# Recognition of a Corynebacterium Thioesterase-Like Protein by a Minibinder

The target is a fluoroacetyl-CoA-specific thioesterase-like domain-containing protein from Corynebacterium.

Target sequence: MLTPNDTFTMDYTVAPGHTVGDILPEAAEFTALPDVFTTGCLLAIMEWACIRQLNPHLGEGQISLGVGMTMTHDAPCTTGARLVIECTPTQVTEKFVTWEVEVRAADTAVVMGRGTHTRAIVAREKFSAAVNRAAPELGGEQLRNP

Starting binder sequence: VSLEEVREADYEAERARGRAFGARAALSFWLRYEGFDREVEEAYEKRKREYEEAERNFQRVLRRYL

Folding the sequences together gives this model.
């Protein structure tokens, strides 16, 4: 089981394609903005760090699913910025984990964003089956990677 | 009551809010996709009570500062 308060650290460099000009190129409202690191990718790297810390502690046939996120995007940065993500489990159960997450600039320690993230721990087969049963009513396809 | 004491109470309430939010999100996920789970419900109830207490403490400290 993952240890509460055991901070995991991950490095990330802002990539082309992860800025507002590139993330949704069909969205004129995005491409008109100054081309800074997008809030959606800030959320994604925060989630990524939590997945990386949790994965080694999952049992056979288990997956985790993001079910909650709170965040603030506290400072802008651009392509090439080196970032550090720290995620700290604050509540750990066999059914879910909640983290506090912080993202900072590596060189200046300026906080880029802060938040919380929660992942549910579930059986892969049960979850995939439920998704596939529900998919037709939503007009969606069966899962590609069940 | 000092500003530092207000900031500390605010920080503790914010952290408790995060844990309660996470447990509530997990409970909602279980109810929708997995069915009722007593352990998840109990975890939520615990964090809800913690948050309610921390929020009351913050409000008390803030009022004394003002």
């Amino acid at each position: 089981m993952l240890t509460p308060n055991d901070t995991f650290t991950m490095d990330y460099t802002v990539a082309p394609g992860h800025t507002v000009g590139d993330i949704l190129p069909e969205a004129a409202e995005f491409t008109a903005l100054p081309d800074v690191f997008t809030t959606g990718c800030l959320l994604a790297i925060m989630e990524w760090a939590c997945i990386r810390q949790l994965n080694p502690h999952l049992g056979e046939g288990q997956i985790s699913l993001g079910v909650g996120m709170t965040m603030t995007h506290d400072a802008p940065c651009t392509t090439g910025a080196r970032l550090v993500i720290e995620c700290t489990p604050t509540q750990v159960t066999e059914k879910f984990v909640t983290w506090e997450v912080e993202v900072r600039a590596a060189d200046t320690a300026v906080v880029m964003g802060r938040g919380t993230h929660t992942r549910a721990i579930v059986a892969r087969e049960k979850f995939s089956a439920a998704v596939n049963r529900a998919a037709p009513e939503l007009g969606g396809e069966q899962l590609r990677n069940p | 009551v000092s500003l530092e004491e207000v900031r500390e109470a605010d920080y503790e309430a914010e952290r408790a809010r995060g844990r309660a939010f996470g447990a509530r999100a997990a409970l909602s996920f279980w109810l929708r996709y997995e069915g009722f789970d007593r352990e998840v419900e109990e975890a939520y109830e615990k964090r809800k009570r913690e948050y309610e207490e921390a929020e009351r403490n913050f409000q008390r400290v803030l009022r004394r500062y003002l």

All structures and effects described here come from computation, not experiment.

## 1. Positions 19 and 43

The first trial puts tyrosine in place of the binder's Arg19 and histidine in place of Ala43, which rest against the target's Thr90 and Phe96, respectively. Once this variant is adopted, the binder is predicted to bind more loosely. No reliable pose emerges, though a ring may crowd the space that alanine occupies. The starting design remains the baseline.

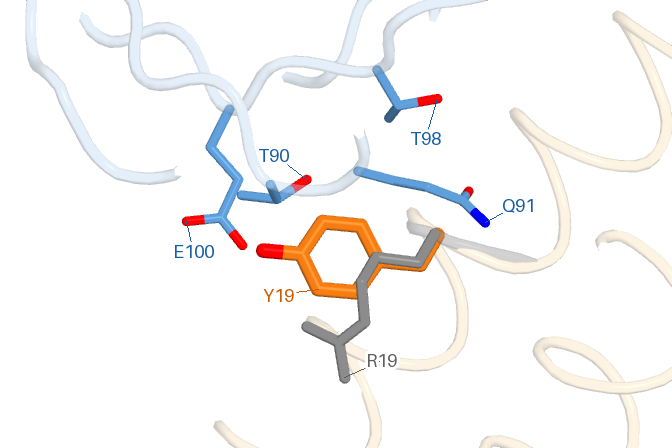
Tyrosine in place of Arg19, overlaid on the earlier pose near target Thr90, Gln91, Thr98 and Glu100, with old side chains gray, new ones orange and target residues blue. Here and below, any dashes link polar atoms that lie close in one sampled model; the text goes by what most predictions agree on, which may be fewer bonds.

## 2. Positions 25 and 37

Glutamine goes in place of Ala25, which touches the target's Val67, and isoleucine in place of Asp37, a loop residue salt-bridged to the target's Lys95. As a result, predicted affinity decreases. The pose is uncertain, but isoleucine cannot pair with a charge, and glutamine may be too large and polar beside valine. Neither mutation is kept.

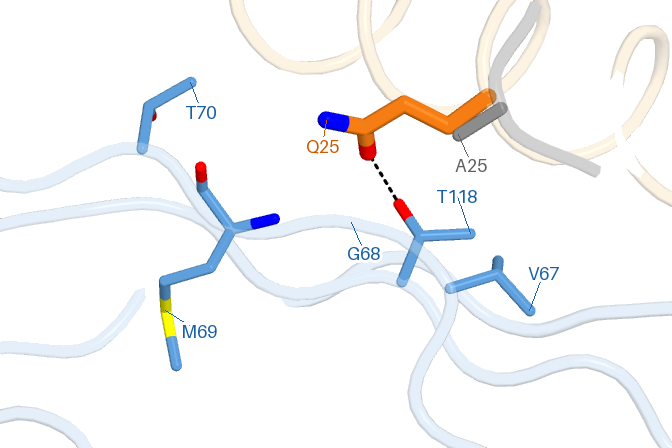
Glutamine in place of Ala25, near target Val67, Gly68, Met69 and Thr70.

## 3. Positions 33 and 47

This trial puts tryptophan in place of Tyr33, which has no consistent target contact, and alanine in place of Arg47, which lies against the target's Gln91. The variant's computed affinity is higher than the baseline's.

Trp33 reaches Ala130 on a target helix. Ala47 only grazes the target's Gln91, which now meets binder Arg19 and hydrogen-bonds to the backbone of binder Ala43. The larger ring may bury more nonpolar surface, while the shorter side chain may let its neighbors approach. Both mutations enter the baseline.

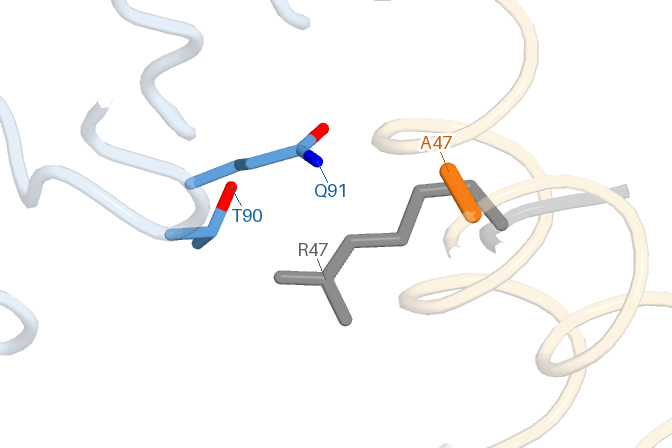
Alanine in place of Arg47, beside target Thr90 and Gln91.

## 4. Positions 19 and 34

Aspartate goes in place of Arg19, which touches the target's Thr90 and Gln91. Methionine goes in place of Glu34, which touches the target's Val122 and forms a salt bridge with its Lys126. With these mutations, the binder is predicted to bind more tightly.

Asp19 keeps both contacts and adds a hydrogen bond to Thr90. Met34 gives up the salt bridge but retains both neighbors, reaches the target's Phe127 and makes a backbone hydrogen bond with Lys126. A flexible, nonpolar chain plausibly suits this largely hydrophobic patch, although either mutation could supply the gain. Both are carried forward.

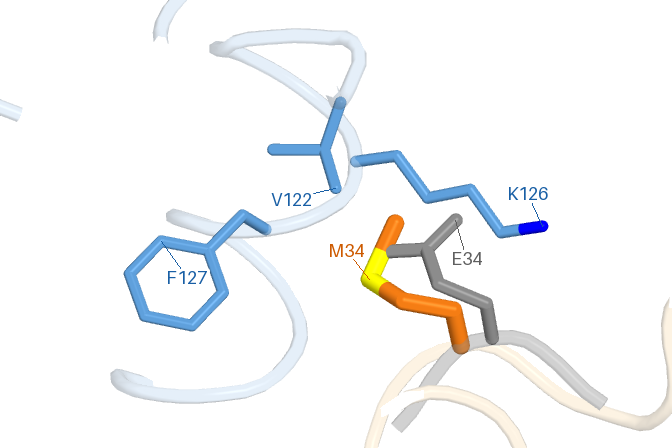
Methionine in place of Glu34, with target Val122, Lys126 and Phe127.

## 5. Positions 15 and 22

Asparagine is tried in place of Arg15, and proline in place of Gly22, both in the first helix. Arg15 touches the target's Thr90, hydrogen-bonds to its Asn5 and pairs with its Glu100, while Gly22 skims target Thr98 and Thr118. Expected affinity falls sharply, and the complex cannot be modelled with confidence. Asparagine lacks arginine's reach and charge, and proline tends to disrupt helices. The baseline stands.

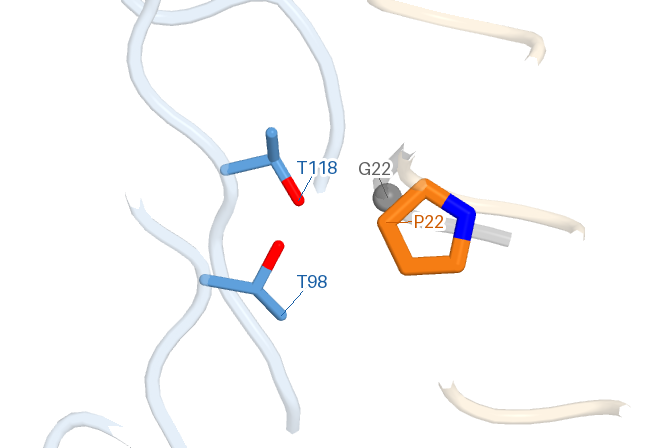
Proline in place of Gly22, near target Thr98 and Thr118.

## 6. Positions 30 and 37

The mutations are leucine in place of Trp30, which lies against the target's Lys95, Ala120 and Val122, and asparagine in place of Asp37, a charge partner of that lysine. The variant's predicted affinity is lower than the baseline's.

Leu30 retains only Ala120. Asn37 touches Lys95 without a salt bridge, and the binder's Glu39 loses its own bridge to that residue. Reduced packing and lost charge pairing are both plausible causes. The variant is set aside.

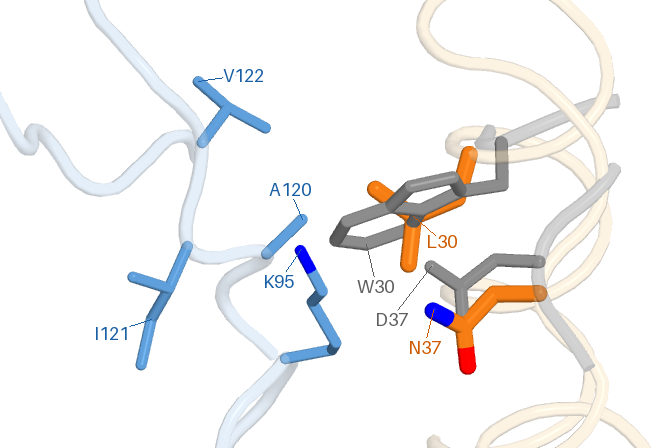
Leucine in place of Trp30 and asparagine in place of Asp37, with target Lys95, Ala120 and Val122.

## 7. Positions 21 and 29

Glutamate goes in place of Phe21, which covers the target's Gly68 and Thr70. Arginine goes in place of Phe29, which sits among the target's Leu65, Val67, Ala120, Val122 and Phe127. The binder is now predicted to bind far more loosely, with no dependable pose. Two rings have given way to charges, and burying arginine in such a nonpolar pocket is probably costly. Both phenylalanines stay.

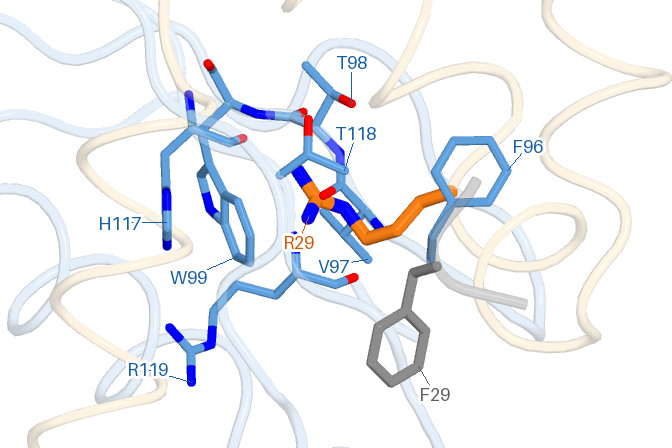
Arginine in place of Phe29, overlaid on the earlier pose near target Phe96, Thr98 and Thr118.

## 8. Positions 19 and 26

This trial puts glycine in place of Asp19, the hydrogen-bond partner of the target's Thr90, and threonine in place of Ala26, which touches the target's Phe96. Computed affinity decreases greatly.

Gly19 loses the bond and scarcely reaches the target's Gln91, while Thr26 still meets Phe96. Besides the lost contacts, helix stability may suffer, since glycine and threonine both favor helices less than the residues they replace. The baseline is unchanged.

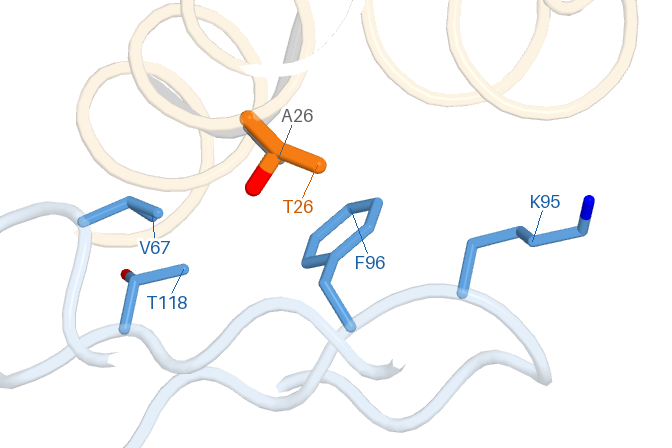
Threonine in place of Ala26, near target Val67, Lys95, Phe96 and Thr118.

## 9. Positions 33 and 34

Methionine goes in place of Trp33, which rests on the target's Ala130 and Ala134, and arginine in place of Met34, which contacts the target's Val122, Lys126 and Phe127. Predicted affinity is much lower than the baseline's.

Met33 leaves the alanines for Phe127, with which the binder's Phe29 loses contact. Arg34 gives up methionine's packing and brings a positive charge close to Lys126. Repulsion probably compounds the poorer fit against this target helix. Both mutations are discarded.

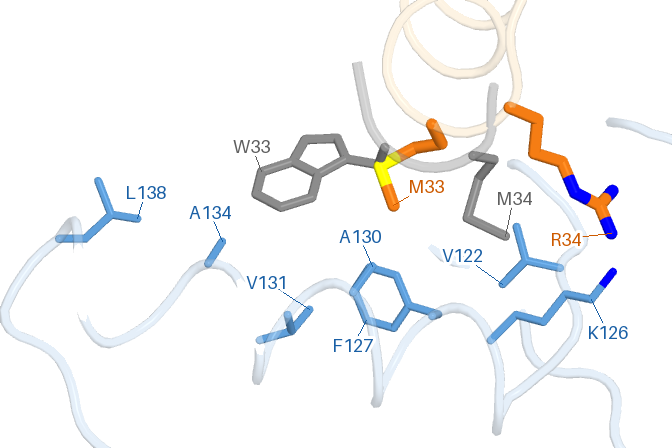
Arginine in place of Met34 and methionine in place of Trp33, with target Lys126, Phe127, Ala130 and Ala134.

## 10. Positions 23 and 29

Valine is tried in place of both Ala23, which touches the target's Phe96, and Phe29, which fills the pocket around the target's Leu65 and Val67. The binder is expected to hold the target far more loosely, and its placement is uncertain. Valine may be too bulky at the first position and too small at the second, despite being nonpolar. The baseline remains.

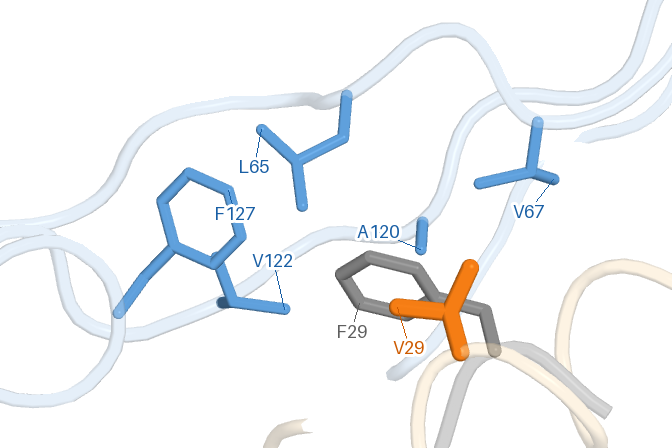
Valine in place of Phe29, with target Leu65, Val67, Ala120, Val122 and Phe127.

## 11. Positions 10 and 55

Histidine goes in place of Asp10 in the first helix, and aspartate in place of Glu55 in the second. Neither original residue contacts the target consistently. Predicted affinity increases. The new residues also lack steady contacts, so the interface offers no explanation. Both join the baseline.

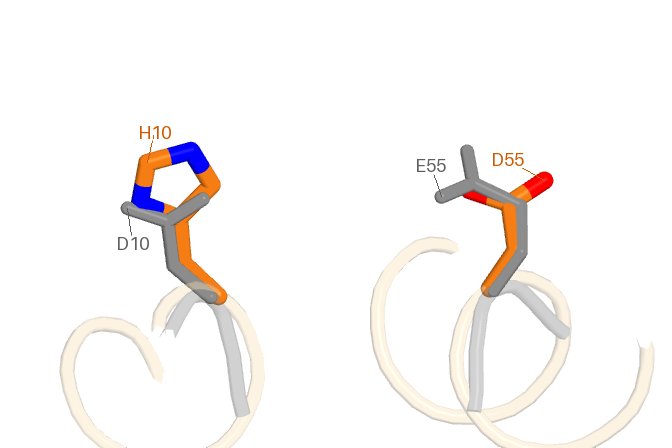
Histidine in place of Asp10 and aspartate in place of Glu55, with no target residue close enough to show.

## 12. Positions 30 and 34

This trial pairs leucine in place of Trp30, now against the target's Lys95 and Val122, with valine in place of Met34, which spans the target's Val122, Lys126 and Phe127. The variant's modelled affinity is lower than the baseline's.

Leu30 touches only the target's Ala120, and Val34 loses both Phe127 and the backbone hydrogen bond. The smaller side chains seem to underfill this region, and neither is retained.

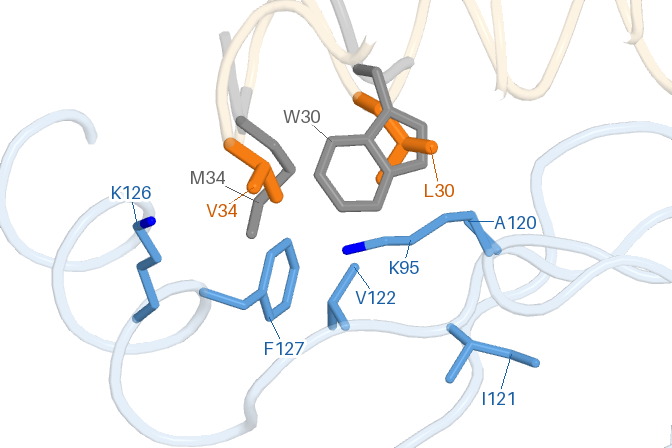
Leucine in place of Trp30 and valine in place of Met34, with target Lys95, Ala120, Val122, Lys126 and Phe127.

## 13. Positions 24 and 30

Lysine goes in place of Arg24, which has no steady target contact, and phenylalanine in place of Trp30, the neighbor of the target's Lys95 and Val122. Once these are adopted, the binder is predicted to bind more tightly.

Phe30 keeps both contacts and also touches the target's Ala120, while binder Val40 settles against target Phe96. A compact aromatic ring may fit best here, though Lys24 could contribute without touching the target. This variant becomes the baseline.

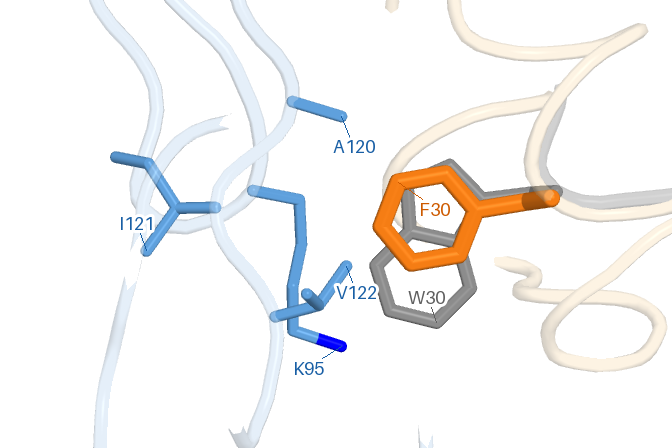
Phenylalanine in place of Trp30, with target Lys95, Ala120 and Val122.

## 14. Positions 19 and 37

The mutations are serine in place of Asp19, which bonds to the target's Thr90, and tryptophan in place of Asp37, which pairs with the target's Lys95. Computed affinity drops steeply.

Ser19 only brushes target Thr90, Gln91 and Thr98, and Trp37 lies against Lys95 without offsetting its charge. Losing a hydrogen bond and a salt bridge together probably accounts for the drop. Both aspartates stay.

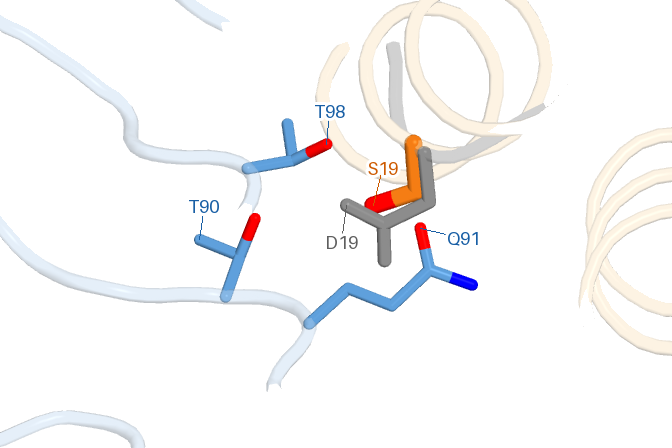
Serine in place of Asp19, near target Thr90, Gln91 and Thr98.

## 15. Positions 19 and 30

Two starting residues return: arginine in place of Asp19, beside the target's Thr90 and Gln91, and tryptophan in place of Phe30, beside the target's Lys95, Ala120 and Val122. Predicted affinity is lower than the baseline's.

Both keep those neighbors, but Arg19 makes no hydrogen bond to Thr90, and the binder's Tyr11 loses one to the target's Glu100. The contacts point toward these polar losses, without excluding an effect of ring size. The reversions are rejected.

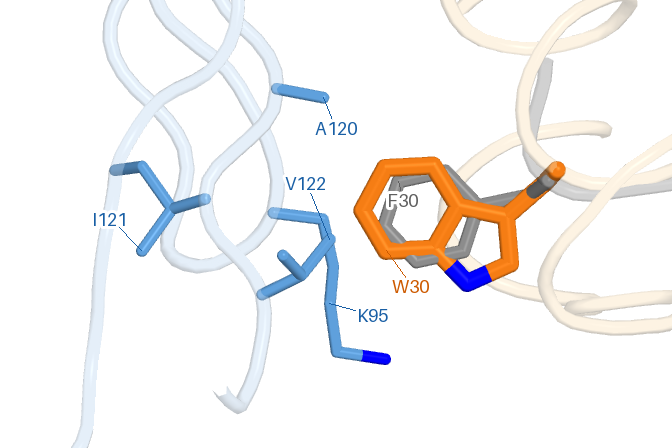
Tryptophan in place of Phe30, with target Lys95, Ala120 and Val122.

## 16. Positions 15 and 39

Lysine goes in place of Arg15, which engages the target's Asn5, Thr90 and Glu100. Leucine goes in place of Glu39, which pairs with the target's Lys95 but lies near its like-charged Glu94. The binder is predicted to bind more loosely.

Lys15 retains only Thr90, suggesting that positive charge cannot stand in for arginine's forked hydrogen-bonding group. Leu39 removes the repulsion but also the salt bridge, and merely touches Lys95. The baseline is kept.

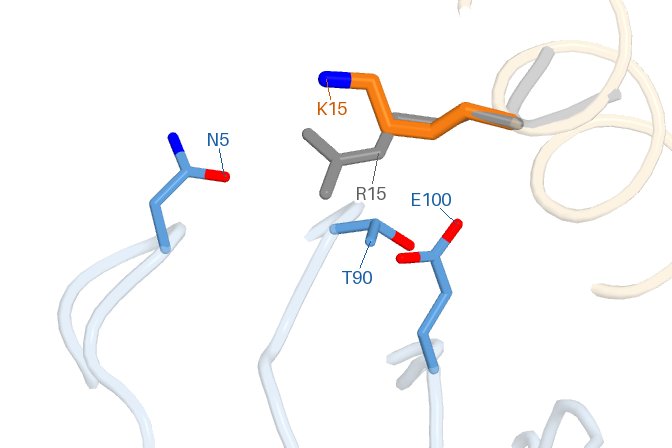
Lysine in place of Arg15, with target Asn5, Thr90 and Glu100.

## What the target asks of a binder

The best design is the trial 13 variant, which carries the mutations of trials 3, 4, 11 and 13. Its interface is modelled with confidence, and it is predicted to bind far more tightly than the starting design.

Final binder sequence: VSLEEVREAHYEAERARGDAFGAKAALSFFLRWMGFDREVEEAYEKAKREYEEADRNFQRVLRRYL

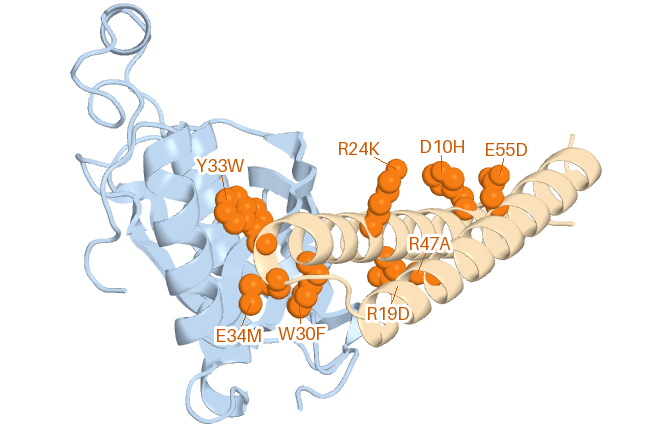
The final complex, with the target pale blue, the binder pale orange and side chains that differ from the start as orange spheres.

Because mutations come in pairs, individual preferences remain inferences. The predictions favor a nonpolar center on the binder's first helix, with Phe29 and Phe30 covering the target's Leu65, Val67, Ala120 and Val122. Beside them, the broad Trp33 and flexible Met34 suit the target helix running from Lys126 to Ala134, and Phe21 covers target Thr70. Small residues appear preferable at binder positions 22, 23, 25, 26 and 43, mostly facing target Val67 or Phe96.

Around this center, the predictions favor specific polar partners: binder Arg15 for target Asn5 and Glu100, Tyr11 for Glu100, Asp19 for Thr90, and acidic residues at 37 and 39 for Lys95. They disfavor charge in the Phe29 pocket, a positive residue facing target Lys126, smaller aliphatic side chains at 29, 30 or 34, proline or added glycine in the first helix, and replacements that keep a contact while giving up its hydrogen bond or its salt bridge to Lys95 or Glu100.